# Mutating a minibinder against a PTS transporter IIB subunit

The target was the PTS glucose/sucrose transporter subunit IIB from Lactobacillus.

Target sequence: MNSNYQEVAKKILVAVGGAENIDEVFNCIARLRFYLKDSNKINYQELELIPEVSESKFEDGQLQILLGQDVEKYYQVLINLMKQTDANRGVKKMSKADEKKKTS

Starting minibinder sequence: MIYFYIYLFLNSKSALIRIIALLLALEEAGEEDSEEMRRIFNEGGADEIMDKVTRKDRKTLKAFIRAREADPEHREQWSFRRRTFGV

The predicted pose of the binder on its target:
């Protein structure tokens, strides 16, 4: 059986530089699409090692990861992992930056 | 109005306008949210068009889709589209 959505989402999260490096993430059709704070932190070799990732590319300031028909499930798990990281880091991340993120 | 939307989809240089025109054309043609619609998006090149939609224009797309979703008569179709485009 293939790896579960949580294991794959964790690998992607590490490969993009962690939750603190993500400015915005969303699913669109069959891809996860990232706007990152520092694109130099992208680990393309780690992305290539993830079997569920069919394609990754960086174009016009956006990292794009092709996951297929299950992309919404990967997105939800990734968002939950990011929330766990924010909760562990505590009150400092609950500032004005979090409010800006929710308005987008 | 479907012919005007098809004209925009085929002729506009703006990725944003092309996506909006496609969505409006499909709505007017009576296409329903389904796995077939998801296949049409993939085969119709919508994914490649979205590669060219800027971050700023995506905010406009989000607002457009959510405004269409607010109409109860078409809410289910546009809710499917909202989820599909992650807006």
């Amino acid at each position: 059986m293939n790896s579960n959505y949580q294991e794959v989402a964790k690998k992607i999260l590490v490969a993009v530089g962690g939750a603190e490096n993500i400015d915005e993430v969303f699913n669109c059709i069959a891809r996860l699409r990232f706007y990152l704070k520092d694109s130099n932190k992208i680990n393309y070799q780690e992305l290539e090692l993830i079997p569920e990732v069919s394609e990754s590319k960086f174009e016009d300031g956006q990292l794009q990861i092709l996951l297929g028909q299950d992309v919404e499930k990967y997105y939800q798990v990734l968002i939950n992992l990011m929330k766990q990281t924010d909760a562990n880091r505590g009150v400092k991340k609950m500032s004005k930056a979090d409010e800006k993120k929710k308005t987008s | 109005m479907i012919y005007f939307y098809i004209y925009l989809f085929l002729n506009s240089k703006s990725a944003l306008i092309r996506i909006i025109a496609l969505l409006l054309a499909l709505e007017e043609a009576g296409e329903e949210d389904s796995e077939e619609m998801r296949r049409i998006f993939n085969e119709g090149g919508a994914d490649e068009i979205m590669d060219k939609v800027t971050r700023k224009d995506r905010k406009t797309l989000k607002a457009f889709i959510r405004a269409r979703e607010a109409d109860p008569e078409h809410r289910e179709q546009w809710s499917f589209r909202r989820r599909t485009f992650g807006v």

All structures and binding outcomes here were computed, and none was checked by experiment.

## The binder's helices and C-terminal end

Design 1, M50Q+R55H+T84Y, came out far behind the starting design in the prediction. Originally, M50 in binder helix 4 rested against target C28, while R55 in helix 5 formed salt bridges with target D23 and E24 and lay against Y35. Binder T84, in helix 6, met target I29 through packing and a backbone hydrogen bond. The mutant could not be placed reliably on the target, and no single mutation could be blamed.

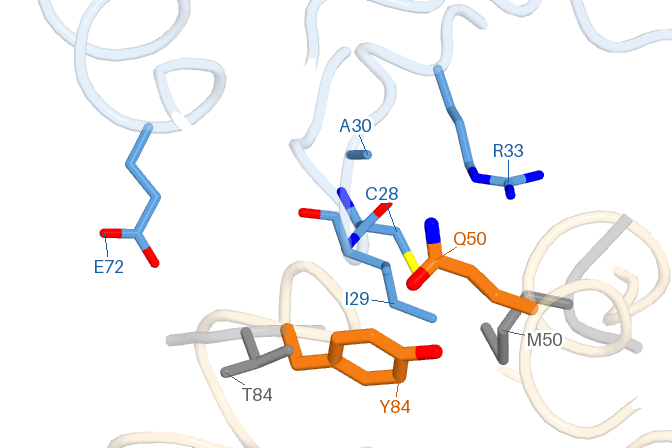
T84Y and M50Q on the earlier pose near target C28, I29 and R33, with old side chains gray, new ones orange and target residues blue. In every panel, a dashed line is a polar contact in that particular model; the text counts only contacts that most of the models share.

Design 2 made R55W alone and was predicted to bind much worse. Tryptophan could in principle stack against target Y35, but it has no positive charge to offer target D23 and E24. No dependable binding mode emerged, suggesting that an aromatic surface could not replace the salt bridges.

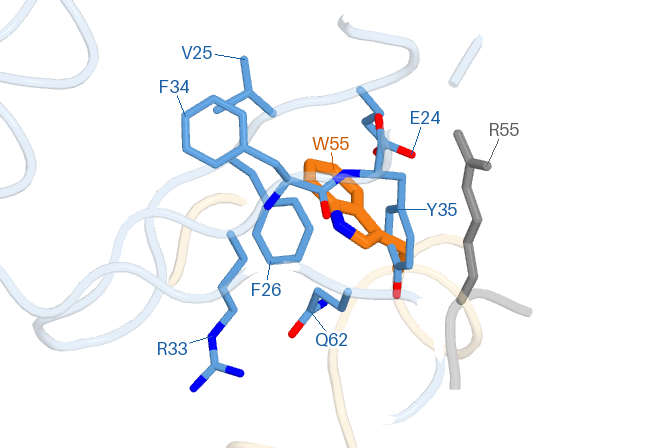
R55W overlaid on the earlier pose beside target E24, F26 and Y35.

With K62Y, design 3 was disfavored by the calculation. Binder K62, in helix 5, had no lasting contact with the target, yet the tyrosine version had no well-defined position in the complex. The contacts did not explain this result.

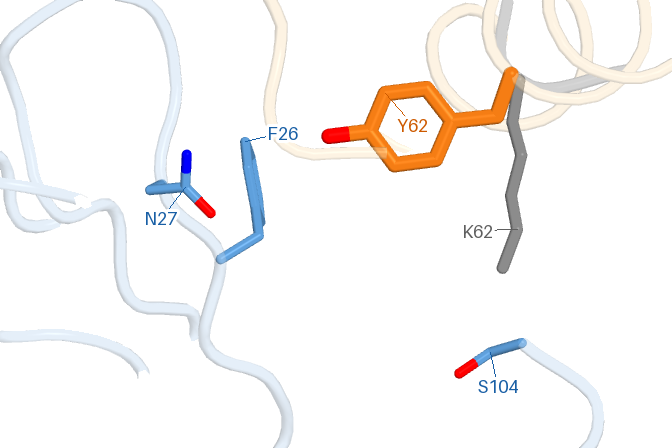
K62Y overlaid on the earlier pose near target F26, N27 and S104.

Design 4 combined N42Y+V53Q+F85Q, which was predicted to impair binding severely. Binder N42 in helix 3 had only grazed target I29, and the binder's loop residue V53 had no stable partner. F85 in helix 6 had covered target C28 and I29. A polar glutamine on that hydrophobic patch was a plausible cause, though the combined mutations and an uncertain pose left this unproven.

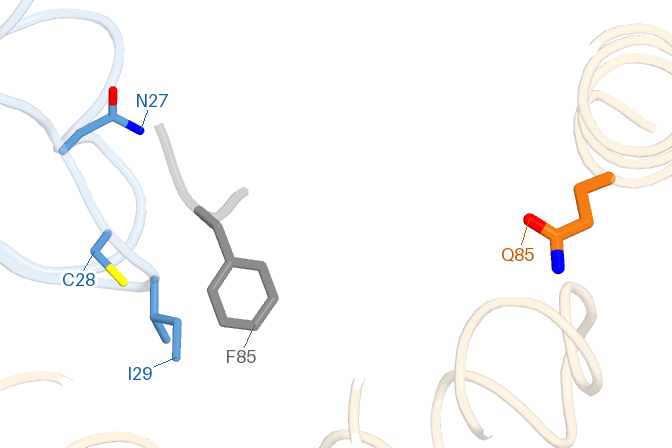
F85Q on the earlier pose with target N27, C28 and I29.

D47W, in design 5, was strongly disfavored by the calculation. From binder helix 4, D47 had nestled against target I29 and R31, formed salt bridges with R31 and R33, and made a backbone hydrogen bond with R33. The mutant found no convincing fit, probably because a bulky neutral ring suited these arginines poorly compared with a small acid.

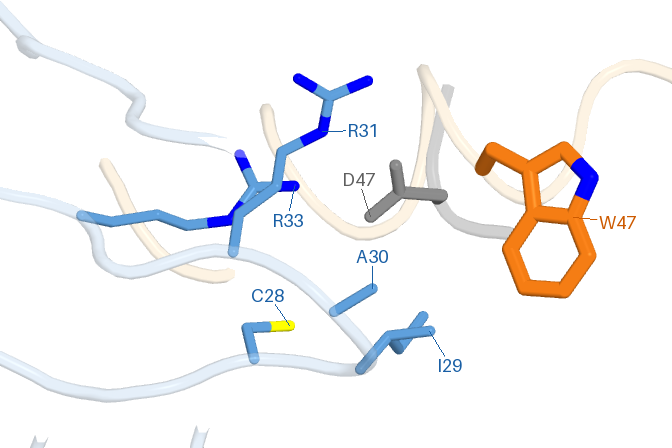
D47W on the earlier pose among target I29, R31 and R33.

Design 6 carried V53A and came out behind in the prediction. Neither valine nor alanine at this binder loop position touched the target consistently. Elsewhere, binder R83 gained a salt bridge to target E72, so the contacts offered no clear reason for the decline. The starting sequence remained the best design so far.

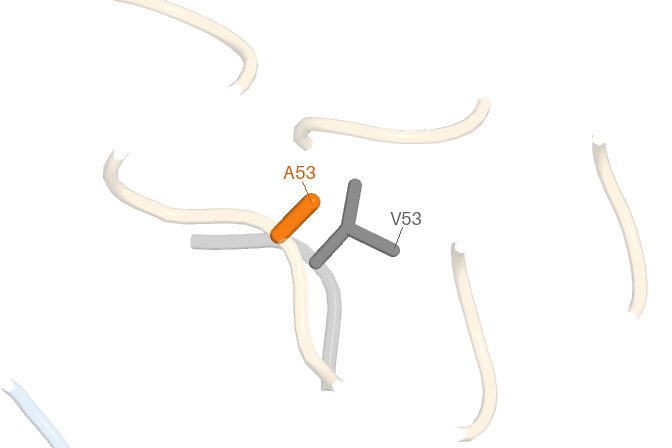
V53A in the binder, with no target residue near enough to be drawn.

Design 7, R55M+K62P+G86F, was predicted to bind far worse, and its placement was unresolved. Methionine removed the charge that binder R55 had presented to target D23 and E24. Proline may have distorted helix 5, and phenylalanine may have restricted the loop where binder G86 had hydrogen-bonded, backbone to backbone, with target N27. Any of these could have contributed.

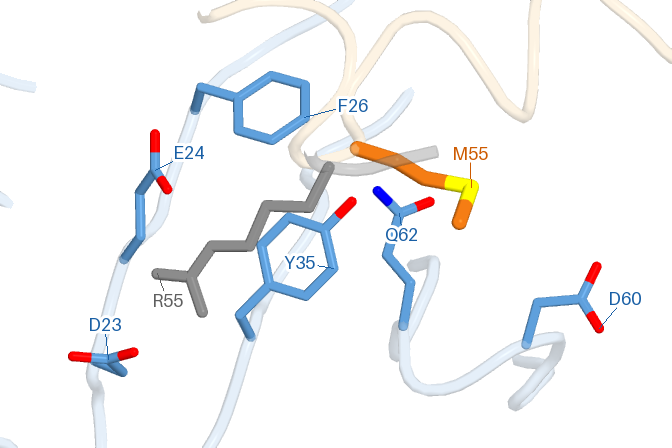
R55M on the earlier pose facing target D23, E24 and Y35.

## The target surface from E24 to R33

For design 8, M50I was predicted to impair binding greatly. The contact between binder M50 and target C28 gave way to a complex that could not be modelled with confidence. Isoleucine is also hydrophobic, but it is shorter and branches close to the backbone, so methionine's reach and flexibility seemed to matter.

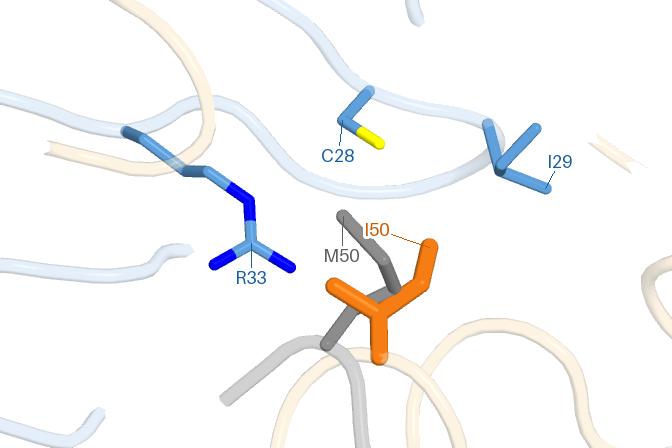
M50I beside target C28, I29 and R33.

R55F+R83E+F85L put design 9 far behind in the prediction. It removed the binder's charge opposite target D23 and E24, and shrank the side chain covering target C28 and I29. It also reversed the charge of binder R83 in helix 6, which had a backbone hydrogen bond with target N27. No trustworthy pose resulted, and the effects could not be separated.

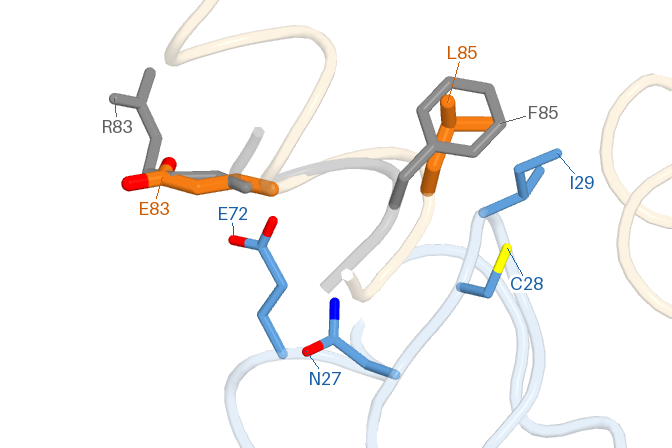
F85L and R83E on the earlier pose near target N27, C28, I29 and E72.

Design 10 introduced R58K and was heavily disfavored by the calculation. R58, in binder helix 5, had formed a salt bridge with target E24 while lying against F26. Lysine kept the charge, but the binder no longer docked reliably. The site apparently depended on arginine's longer reach or its flat guanidinium group, which can pair with an acid while resting on an aromatic ring.

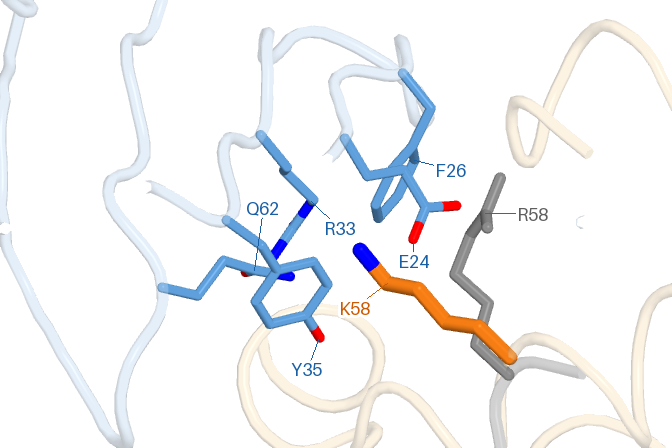
R58K overlaid on the earlier pose next to target E24 and F26.

Design 11, R38K+D47Y+M50S, was predicted to bind much worse. Binder R38 in helix 3 had only brushed target E72. The other mutations removed the acid facing target R31 and R33 and shortened the side chain reaching target C28. The new contacts were uncertain, but the earlier single mutations at binder positions 47 and 50 made those the likelier causes.

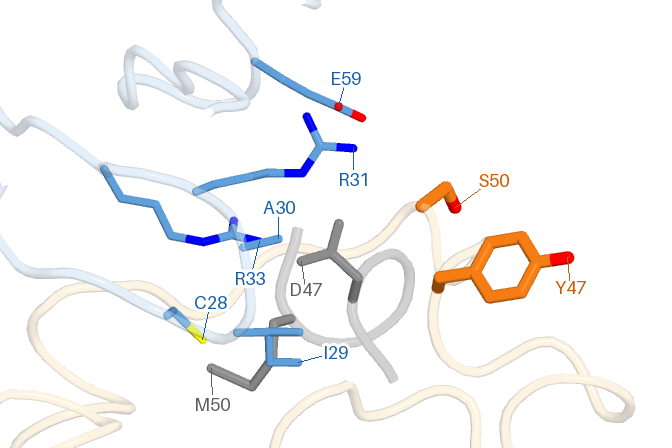
D47Y and M50S on the earlier pose with target C28, R31 and R33.

The calculation strongly disfavored design 12, R38L+M50L+F85Y, and gave it no settled position. Leucine removed the binder's charge near target E72, another leucine replaced the methionine against target C28, and tyrosine added a hydroxyl to the ring over target C28 and I29. The result fitted a patch sensitive to shape, without isolating any mutation.

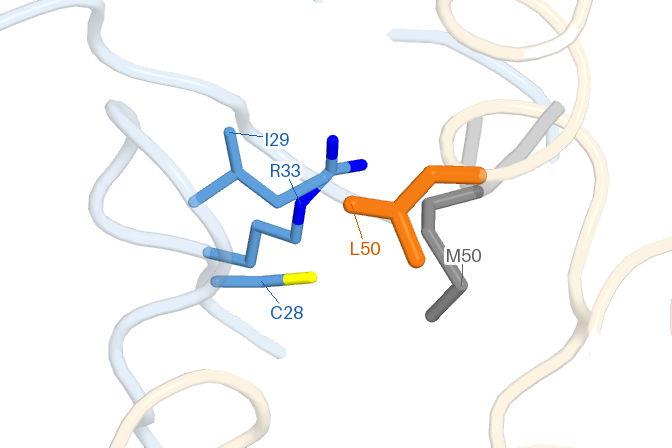
M50L on the earlier pose near target C28, I29 and R33.

Design 13 made R58L and came out far behind in the prediction. Leucine might have offered target F26 a hydrophobic surface, but it could not keep the salt bridge to target E24, and no credible complex formed. Together with R58K, this suggested that neither charge nor hydrophobicity alone was enough here.

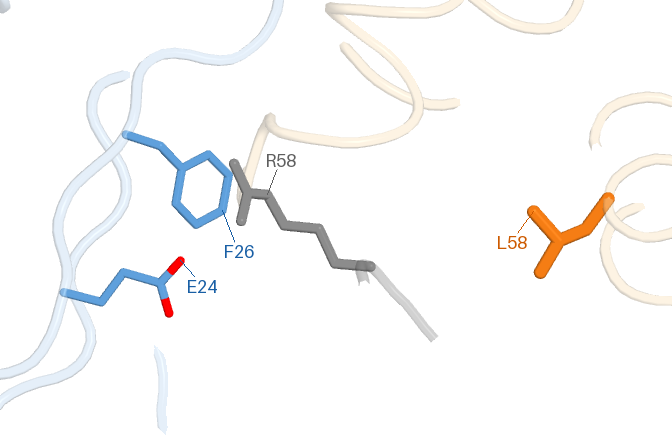
R58L on the earlier pose beside target E24 and F26.

In design 14, D47T was predicted to impair binding sharply. Threonine is close to aspartate in size but cannot form salt bridges with target R31 and R33, and the binding mode again became uncertain. Since both small and large neutral replacements fared badly, the negative charge was probably essential. The starting sequence was still the best design so far.

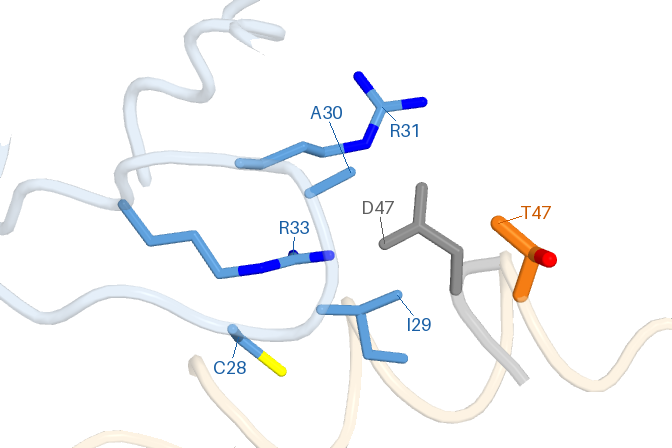
D47T on the earlier pose among target I29, R31 and R33.

## The rim of the interface and beyond

Design 15 carried E31V and came out ahead in the prediction. This binder loop position had no persistent target contact as either glutamate or valine, so the contacts did not explain the gain. An indirect effect on loop shape or overall charge was possible. E31V was carried forward in the new best design so far.

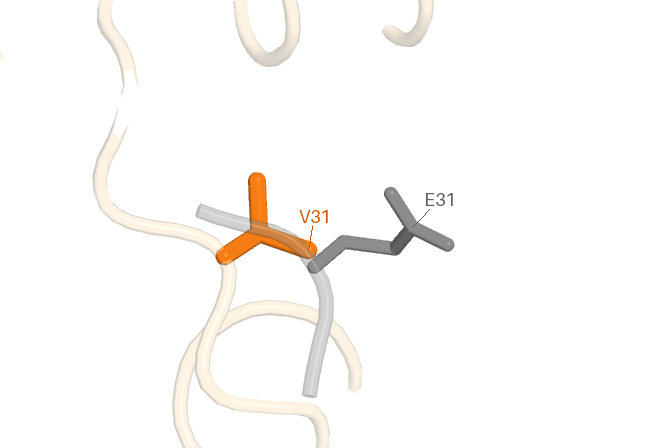
E31V in the binder, with no target residue close enough to be shown.

Design 16 added N42E+K59R+R81F and was predicted to bind better than E31V alone. Binder position 42 lost its glancing contact with target I29, while positions 59 in helix 5 and 81 in helix 6 had no regular target partner before or after. A salt bridge between binder R38 and target E72, present in the parent, also disappeared. These changes did not account for the improvement, and no one mutation could be credited. All three joined E31V in the best design so far.

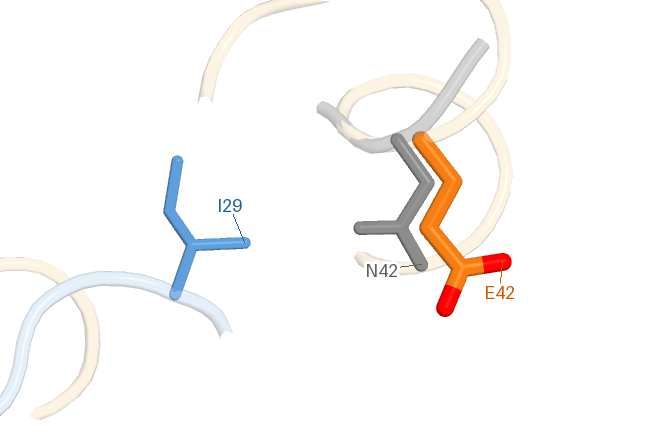
N42E shown with target I29.

## The patch around target C28 and I29

Design 17 made M50Q on that background and was predicted to bind far worse. Glutamine still reached target C28 and now touched R33 too, while binder R83 gained packing and a salt bridge with target E72. The added contacts evidently did not compensate, perhaps because partly burying a polar amide cost more than burying methionine. Read alongside M50I, this pointed to a need for both nonpolar character and an unbranched shape.

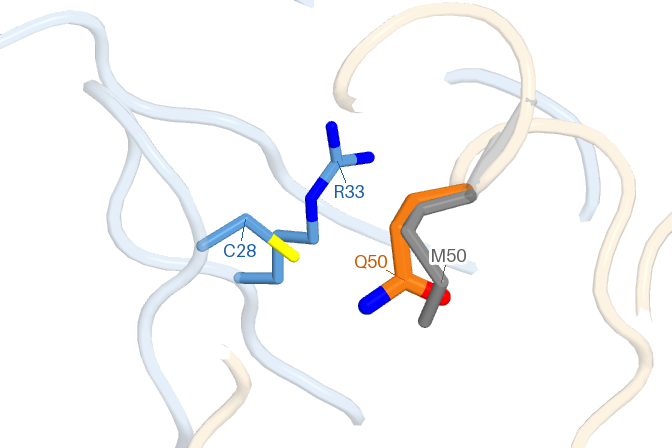
M50Q near target C28 and R33, with the old binder laid onto the new pose.

R83F+F85Y+G86V left design 18 far behind the best design so far in the prediction. Binder R83 and G86 had held target N27 through backbone hydrogen bonds, with F85 between them against target C28 and I29. New side chains can disturb such bonds by shifting the main chain, especially when glycine is replaced. The mutant's pose was too uncertain to confirm this.

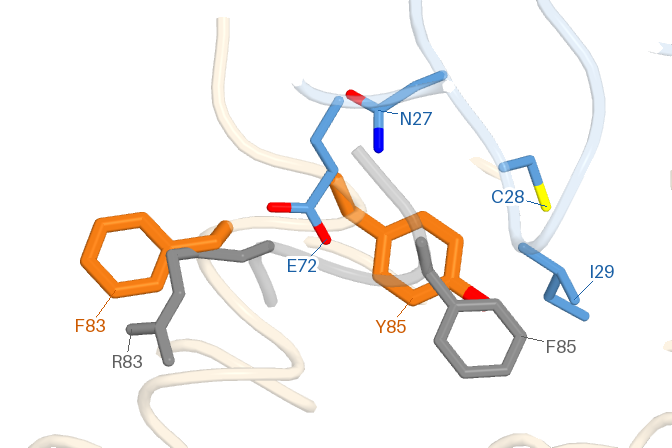
F85Y and R83F on the earlier pose near target N27, C28, I29 and E72.

Design 19, V31Y+T84I+F85L, was strongly disfavored by the calculation. Binder Y31 made no sustained target contact, and I84 preserved threonine's packing and backbone hydrogen bond with target I29. Binder L85 still met target I29 but no longer reached C28, while binder R83 gained packing and a salt bridge with target E72. The lost C28 contact was a plausible cause, although the other mutations could have contributed.

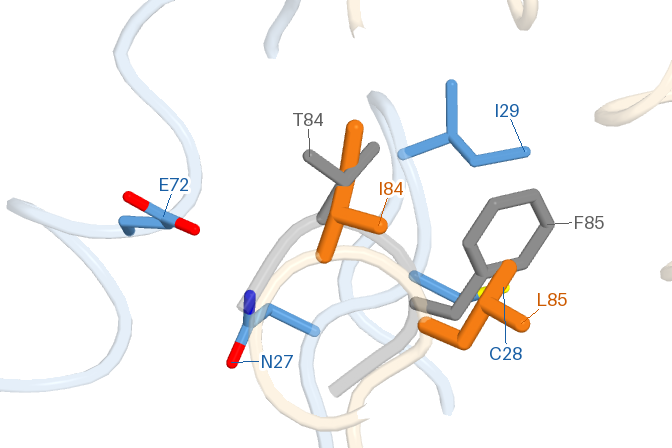
T84I and F85L beside target N27, C28, I29 and E72.

## The interface as a whole

The overall best was design 16, carrying E31V+N42E+K59R+R81F. It was predicted to bind far better than the start, with moderate confidence in the modelled interface. Its main contacts were those of the starting design, with added packing between binder D51 and target Q64.

Final sequence: MIYFYIYLFLNSKSALIRIIALLLALEEAGVEDSEEMRRIFEEGGADEIMDKVTRKDRRTLKAFIRAREADPEHREQWSFFRRTFGV

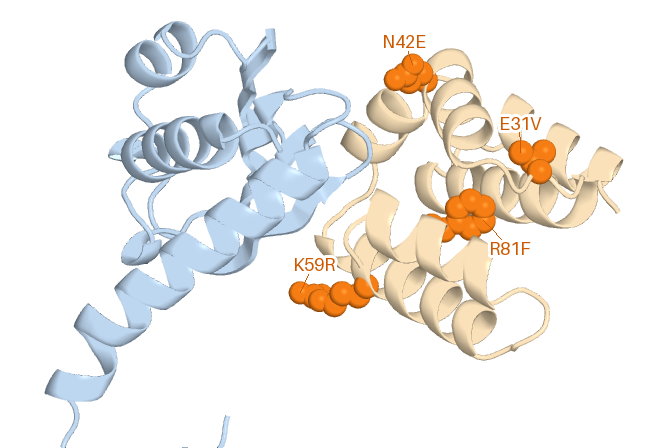
The whole final complex, with the target pale blue, the binder pale orange and side chains that differ from the start as orange spheres.

The predictions favored a binder that matched the target's charged patches. That meant aspartate at binder position 47 for target R31 and R33, arginine at 55 for target D23, E24 and Y35, and arginine at 58 for target E24 and F26. Binder D51 also formed salt bridges with target R33 and K57 despite lying near the like-charged E59, but it was never mutated.

At target C28 and I29, the predictions favored a flexible, nonpolar methionine at binder position 50 and phenylalanine at 85. Binder R83, T84 and G86 supplied backbone hydrogen bonds to target N27 and I29. Side-chain preferences at binder positions 83 to 86 were less certain, because these changed only in combinations.

The calculation disfavored neutral residues at binder positions 47 and 55, lysine or leucine at 58, and branched or polar replacements at 50. A new salt bridge from binder R83 to target E72 appeared only in designs that came out behind. The predicted gains came from outside the main contacts, although K62Y and V53A showed that such positions could also carry a cost. Overall, the predictions favored keeping the charged and hydrophobic core of the interface intact while varying its surroundings.